# A minibinder on the surface of ClpS

The surface covered by this binder ran along a helix near the target's N terminus and onto the folded body beside it, mixing hydrophobic and charged side chains. The target was the ATP-dependent Clp protease adapter protein ClpS from Alkalispirochaeta, and the binder was a helical protein of 84 residues.

The target sequence: MGRTESPDRAVDRAIRELVQEPKRYRVILHNDNYTTMDFVVEVLRLVFHKSPVESHAIMMKIHKTGQGIVGVYSYDIAATRAARTRSLAKEGGYPLKCTIEEVS

The starting binder: RLSEREVERIIEELREEEEREGAPKILPEEKERGKRILRELKVAGLSFKEAFRILARVTRERGGEIGNYSLRSLFQILEEVYSE

Backbone model:
């Protein structure tokens, strides 16, 4: 009995199904009264790979407006970077809050 | 087109990344969906390496991800499917 679907067709269908309804997540840092500005810049540089100038700009936005979007990523990347941020904050003794949310 | 040498190097890099950062973070519903989709490649007769080579190529062509899936997520899901 032969196969009902060729390998090439199976590949094409799998790719089509994998790409359906892509979801992205924004990572958000929240202001607080205890986390230093230097630590926020350090996280933006080390975890999110922002330039020195962009890191300072995002840090200032968080300070002035209460929160700031750091970037937009797939779930794996957003969750991984948020988790690393929380881990670094815990090690440093800071209450820095980092959340992710789905982009509608 | 990815060569066999390039595929082996990519696999090596993914293994090293997992050692450093742990397993990829995949939402449970996306993991089950990915398993369902990728299982059809196994059913169609592709080996693990044949399937992975295609996913790695398409991932590269699409800027690092296919839909909701990073390459490291696809690698982990594919490993699980081919272990069943």
């Amino acid at each position: 009995m032969g196969r009902t679907e060729s390998p090439d067709r199976a590949v094409d269908r799998a790719i089509r199904e994998l790409v359906q309804e892509p979801k992205r997540y924004r990572v958000i840092l929240h202001n607080d009264n205890y986390t230093t500005m230097d630590f926020v810049v350090e996280v933006l540089r080390l975890v999110f790979h922002k330039s020195p100038v962009e890191s300072h700009a995002i840090m200032m936005k968080i300070h002035k407006t209460g929160q700031g979007i750091v970037g937009v990523y797939s779930y794996d990347i957003a969750a991984t970077r948020a988790a690393r941020t929380r881990s670094l904050a815990k090690e440093g003794g800071y209450p820095l809050k980092c959340t992710i949310e789905e982009v509608s | 087109r990815l060569s066999e040498r390039e595929v082996e190097r990519i696999i090596e890099e993914l293994r090293e990344e997992e050692e450093r950062e742990g397993a990829p973070k995949i939402l449970p519903e996306e993991k089950e969906r990915g398993k369902r989709i990728l299982r059809e490649l196994k059913v169609a007769g592709l080996s693990f390496k044949e399937a992975f080579r295609i996913l790695a190529r398409v991932t590269r062509e699409r800027g690092g991800e296919i839909g909701n899936y990073s390459l490291r997520s696809l690698f982990q899901i594919l490993e699980e499917v081919y272990s069943e």

All structures and binding effects described here were computed, and none was measured. In each round, a script made swaps in the best binder so far, which we will call the reference.

## The target's first helix and the patch around Y75

Round 1 made the swaps I26F and L27M, and predicted binding was essentially unchanged. In this binder loop, position 26 only grazed target Y75 with either side chain, while methionine at 27 lay against that tyrosine as leucine had. The starting design remained the reference.

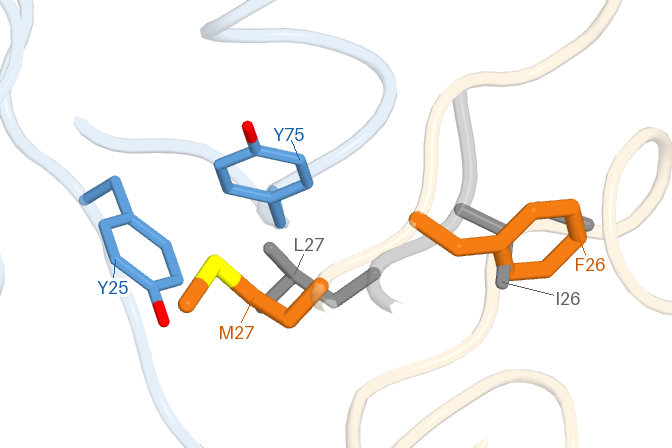
Binder swaps I26F and L27M beside target Y25 and Y75, with old side chains in gray, new ones in orange and target residues in blue. Dashes in these pictures mark polar contacts in a single prediction; the text counts only contacts that most of the models share.

Round 2 paired A44W with S70Y, and the predicted effect was strongly negative. Binder A44 had sat at the edge of target P7 and A10, and binder S70 had hydrogen-bonded to target D76. The variant could not be placed reliably. Crowding by either large ring, or loss of the serine's bond, may have been responsible.

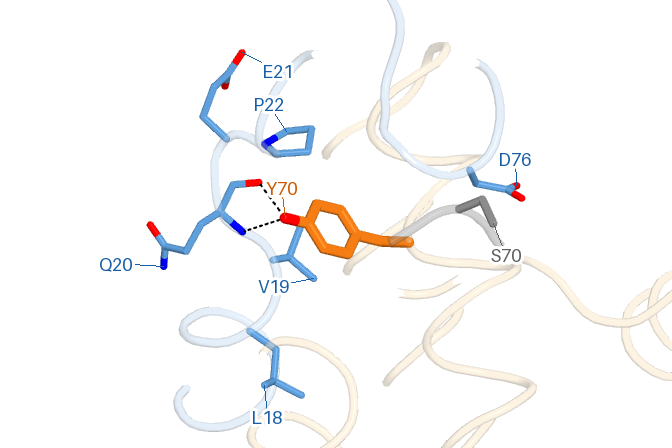
Binder swap S70Y with target L18 through P22 and D76.

With I54F and L74V, round 3 was expected to leave affinity about the same. Phenylalanine kept the contact from position 54 to target V11. The shorter valine at 74 no longer reached target L18, while binder I66 picked up target I15 and V19, perhaps in compensation. Neither swap was kept.

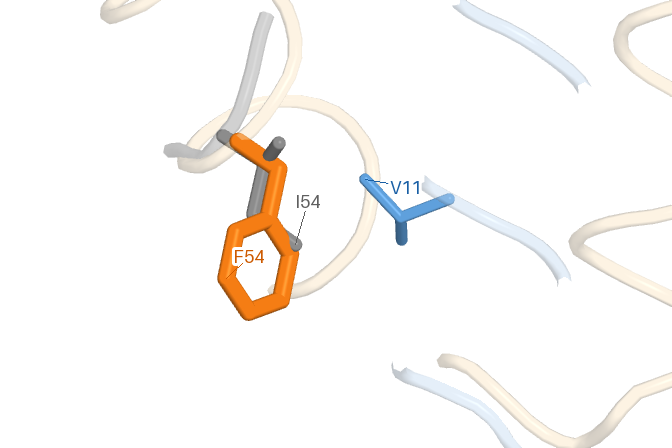
Binder swap I54F next to target V11.

Round 4 tried G45A and L46Y, with a neutral predicted effect. Position 45 made no lasting contact either way. Tyrosine at 46 preserved leucine's contact with target P7, hydrogen-bonded to its backbone and reached target V11, but binder L41 lost target A10. The added contacts brought no clear net gain, and the reference stood.

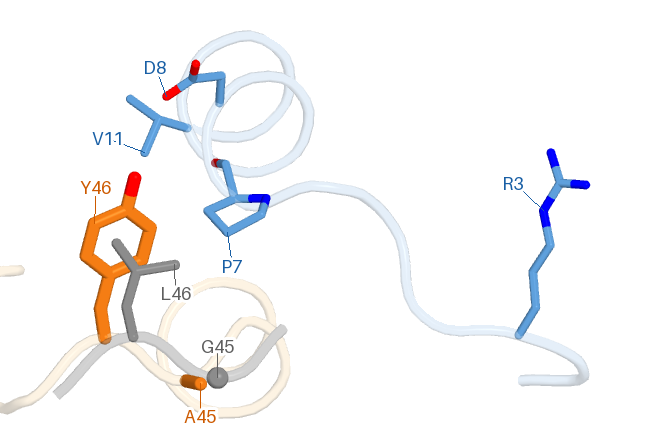
Binder swaps G45A and L46Y with target R3, P7, D8 and V11.

The variant in round 5, carrying L27K and I66F, was expected to be a much weaker binder. Binder L27 had rested on target Y75 and binder I66 on target L18, and no dependable complex emerged after the swaps. A charge at one hydrophobic contact or a rigid ring at the other could have done the damage.

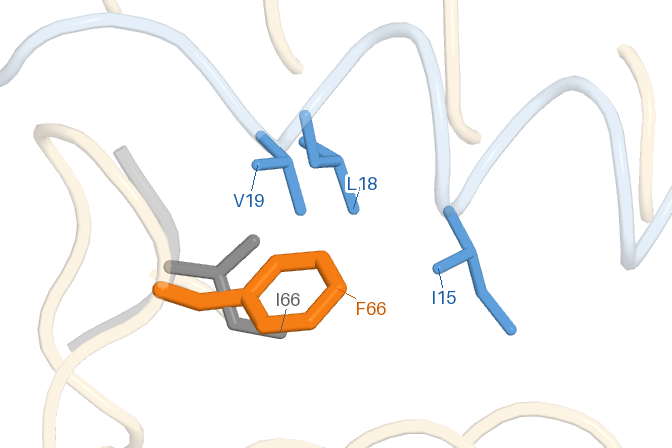
Binder swap I66F with target I15, L18 and V19.

## Along the target helix and its flanks

Round 6 introduced V58I and E65D, which together were predicted to improve binding. Isoleucine at 58 met target I15, as valine had, with an extra carbon to offer. Binder E65 had formed a salt bridge with target R24 and a hydrogen bond with target S74, whereas the shorter aspartate hardly reached either. Fuller packing at 58 was a plausible explanation, though neither swap was tested alone. Both entered the reference.

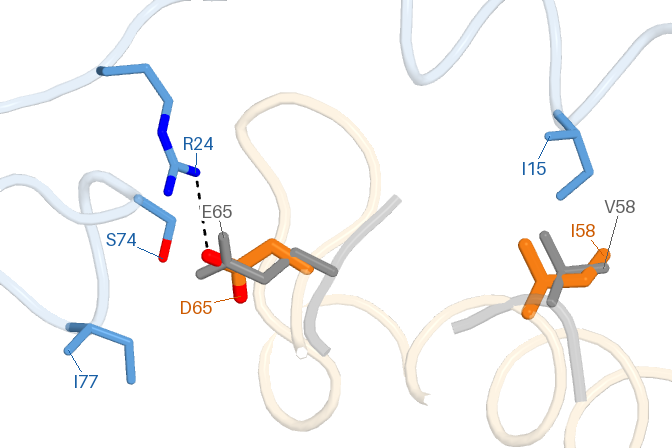
Binder swaps V58I and E65D with target I15, R24, S74 and I77.

In round 7, E40L and A44V were expected to reduce affinity. Leucine at 40 lay against target R13 and A14, removing a possible repulsion with target E5 but giving up the salt bridge to R13. Valine at 44 pressed more closely on target E5, P7 and A10, while binder L41 lost A10 and binder L46 lost P7. The new packing may have displaced the old, and the pair was dropped.

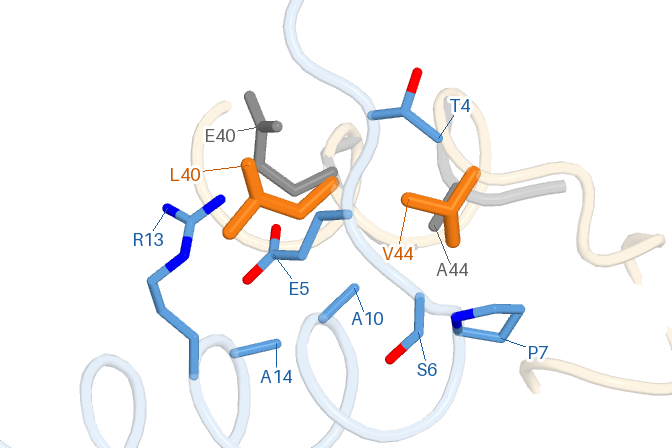
Binder swaps E40L and A44V with target residues including E5, P7, A10, R13 and A14.

Round 8 combined L46I with I58A, and the predicted effect was negative. Position 46 still contacted target P7, but alanine at 58 scarcely reached target I15. A new contact between binder I66 and target V19 did not make up the difference. Together with round 6, this suggested that position 58 benefited from hydrophobic bulk, and I58 stayed.

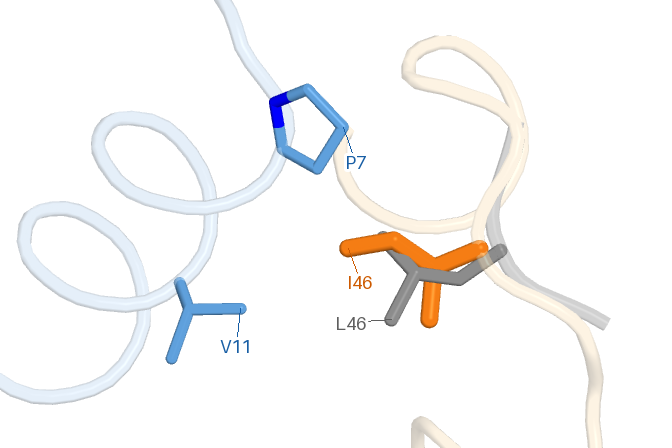
Binder swap L46I beside target P7 and V11.

The binder swaps of round 9, E21Y and R62V, were predicted to impair binding severely. Binder E21 had only skimmed target T80 and R84, as binder R62 had target V19, and neither replacement held a contact. Elsewhere, binder D65 gained a hydrogen bond to target S74, but binder S70 lost its packing against target D76 and I77, and binder R72 its hydrogen bond to target T80. The swapped residues' own contacts did not explain so large an effect.

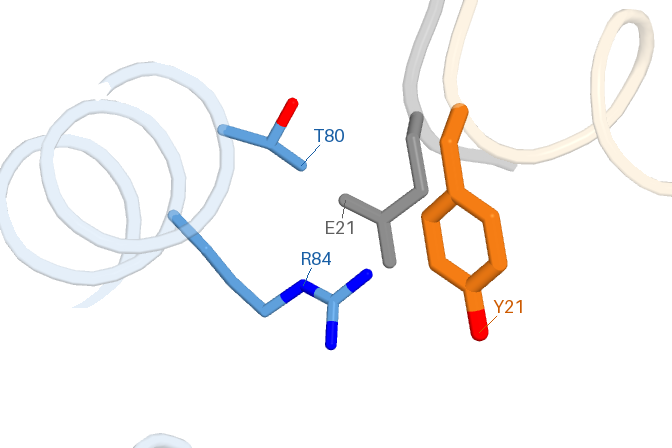
Binder swap E21Y with target T80 and R84.

Round 10 brought P24N and G67L, and this variant was expected to be a much stronger binder. Position 24 stayed at the fringe of target D76. Glycine at 67 had offered a backbone hydrogen bond to target R24, whereas leucine settled against target I15 and L18. Binder E30 gained contacts with target E21 and Y75, including a hydrogen bond to the Y75 backbone, while binder K25 let go of target D76 and A79, and binder I66 of target L18. Burying leucine against the hydrophobic helix may have driven this rearrangement, although a contribution from N24 could not be excluded. Both swaps were carried into the reference.

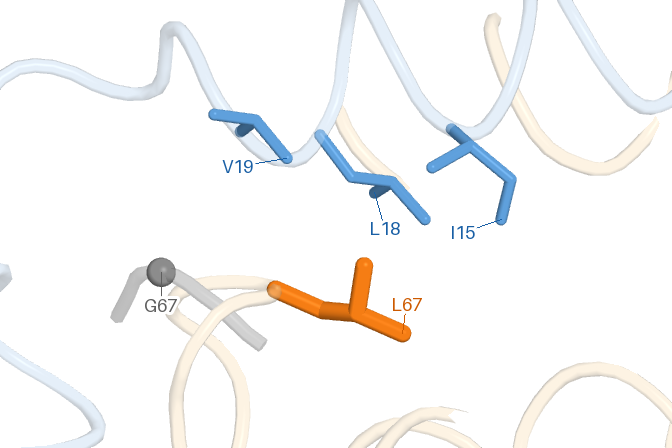
Binder swap G67L with target I15, L18 and V19, the old binder superimposed on the new pose.

## Around target L18, E21 and D76

Round 11 tested E30K and R33I, which were expected to reduce affinity sharply. Binder E30 had hydrogen-bonded to the backbone of target Y75 and D76. Binder R33 had bonded to the backbone of target E17 and formed a salt bridge with target E21. The variant had no trustworthy placement, plausibly because lysine cannot accept hydrogen bonds as glutamate does, and isoleucine has no polar group to stand in for arginine's.

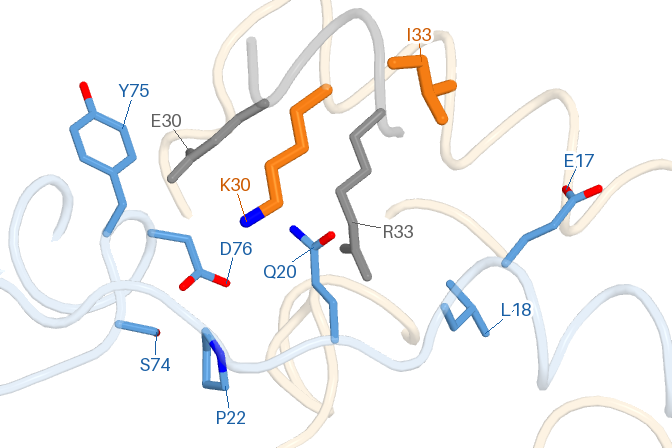
Binder swaps E30K and R33I with target residues including E17, L18, Y75 and D76.

For G63R and D65T in round 12, the predicted effect was large and negative. In the reference, the backbone of binder G63 hydrogen-bonded to target H49, and binder D65 now lay against target I77 and formed a salt bridge with target R81. The variant's binding mode was uncertain. Threonine removed the charge, and arginine may have disfavored a loop shape that glycine allowed.

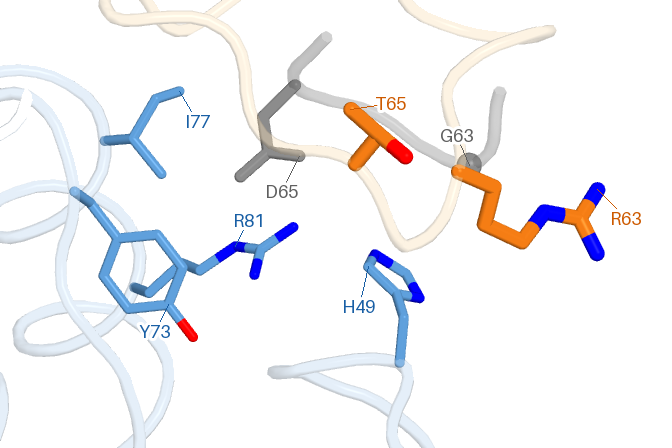
Binder swaps G63R and D65T with target H49, Y73, I77 and R81, the variant superimposed on the earlier design's pose.

Round 13 made E30D and S70R, a pair predicted to impair binding greatly. The binder adopted a different pose. The shorter aspartate lacked glutamate's bonds to the target backbone, yet remained near the like charge of target E21. Arginine at 70 traded serine's hydrogen bonds to target D76 for salt bridges with target E21 and D76 and a bond to the target L18 backbone. Matching charges was apparently not enough.

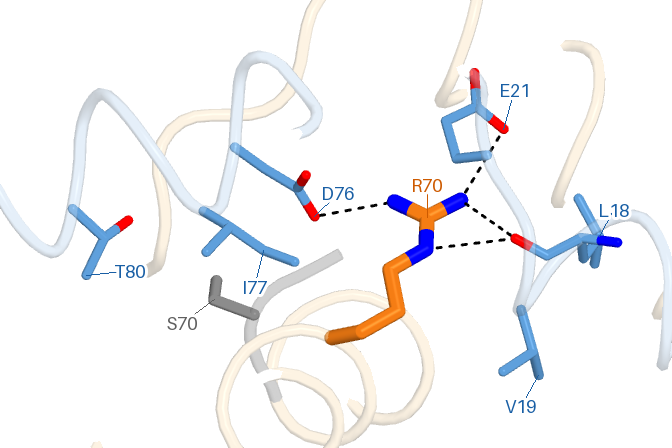
Binder swap S70R with target L18, V19, E21, D76, I77 and T80.

Round 14 put L27K and E30K together, and the result was expected to be a far weaker binder. Binder L27 had nestled against target Y25 and Y75, near the backbone held by binder E30, but neither lysine kept a stable contact. Binder R33 moved from its salt bridge with target E21 toward target Q20 and P22, and binder G63 and D65 lost target H49 and I77, respectively. Every replacement of E30 had fared badly, suggesting that both its reach and its acceptor oxygens mattered, though each came with another swap.

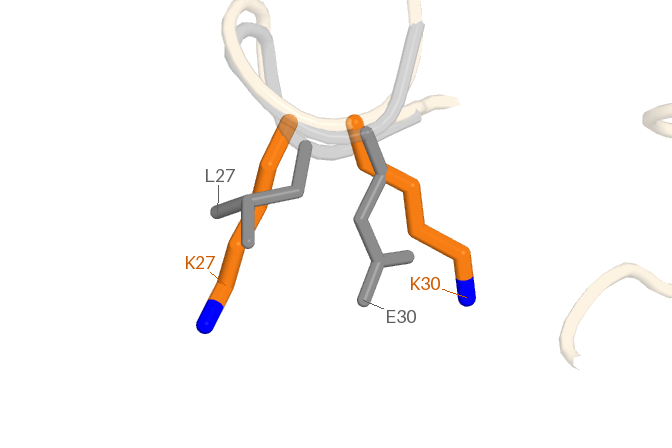
Binder swaps L27K and E30K, the old binder superimposed on the new pose, with no target residue near enough to draw.

In round 15, R33Q and N68T had a strongly negative predicted effect. Glutamine at 33 only brushed target E21, without arginine's salt bridge or its bond to the target E17 backbone. Threonine at 68 kept hydrogen bonds to target L18 and S74 but exchanged the backbone of target V19 for that of E21. Binder N24 gained a bond to target T80, while binder E30 lost its hold on target E21 and Y75. Arginine may have helped organize this acidic neighborhood.

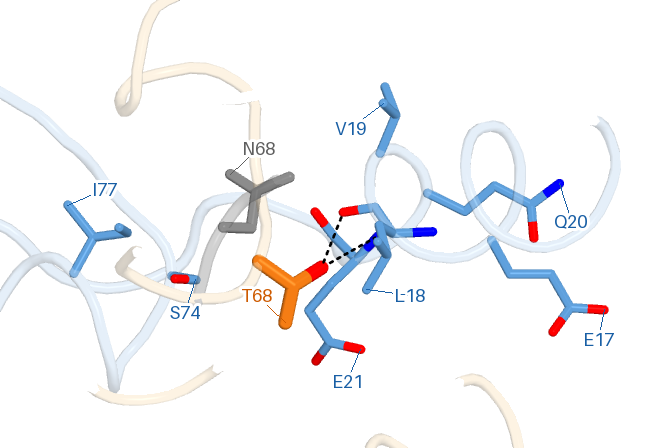
Binder swap N68T with target E17 through E21, S74 and I77.

Round 16 tried L55M and L67W, which were expected to reduce affinity substantially. Position 55 remained marginal, grazing target L18 but no longer I15. Tryptophan at 67 contacted target I15 and L18 as leucine had, yet binder E30 lost its packing against target E21 and Y75 and its bond to the target D76 backbone. The larger ring may have wedged the neighboring surfaces apart. The reference was retained.

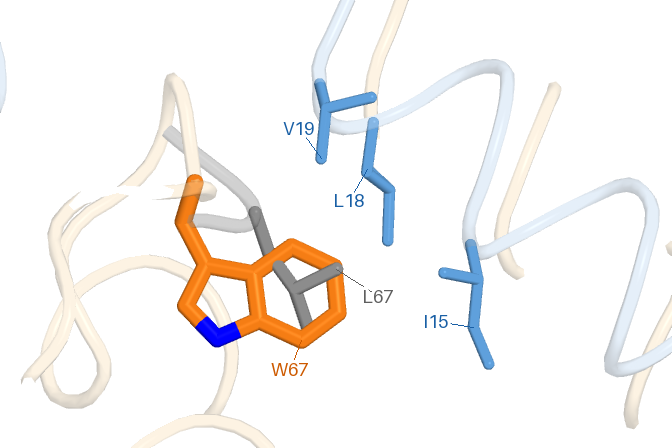
Binder swap L67W with target I15, L18 and V19.

## The interface as a whole

The best design was the reference from round 10, carrying P24N, V58I, E65D and G67L. It was expected to be a much stronger binder than the starting design, and its interface was modelled with confidence.

Its sequence: RLSEREVERIIEELREEEEREGANKILPEEKERGKRILRELKVAGLSFKEAFRILARITRERGGDILNYSLRSLFQILEEVYSE

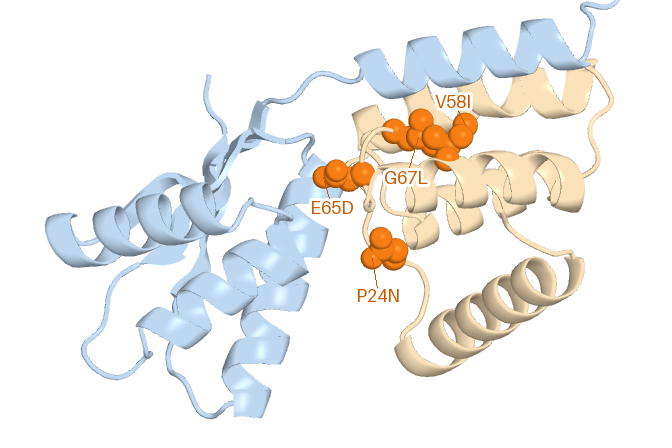
The whole final complex, with the target in pale blue, the binder in pale orange and side chains that differ from the start as orange spheres.

Along the target's first helix, the predictions favored a strip of hydrophobic side chains. Binder I37, L41, L46, I54, I58 and L67 covered target P7, A10, V11, A14, I15 and L18. Aromatic rings were tolerated at binder positions 46 and 54, but variants with alanine at 58 or tryptophan at 67 fell behind. Against target Y75, binder position 27 accepted leucine or methionine, while both lysine variants fared poorly.

Beside that strip, the predictions favored polar groups of the right reach: binder E30 for the backbone of target Y75 and D76, binder R33 for target E21, binder D65 for target R81, binder N68 for the backbone at the end of the target helix, and a small binder S70 for target D76, with glycine kept at binder position 63. Because swaps came in pairs, these individual preferences remained inferences. The changes to avoid were bulk at binder positions 44 and 70, shortening of the polar side chains at 30 and 33, and positive charge added simply because the target nearby was acidic.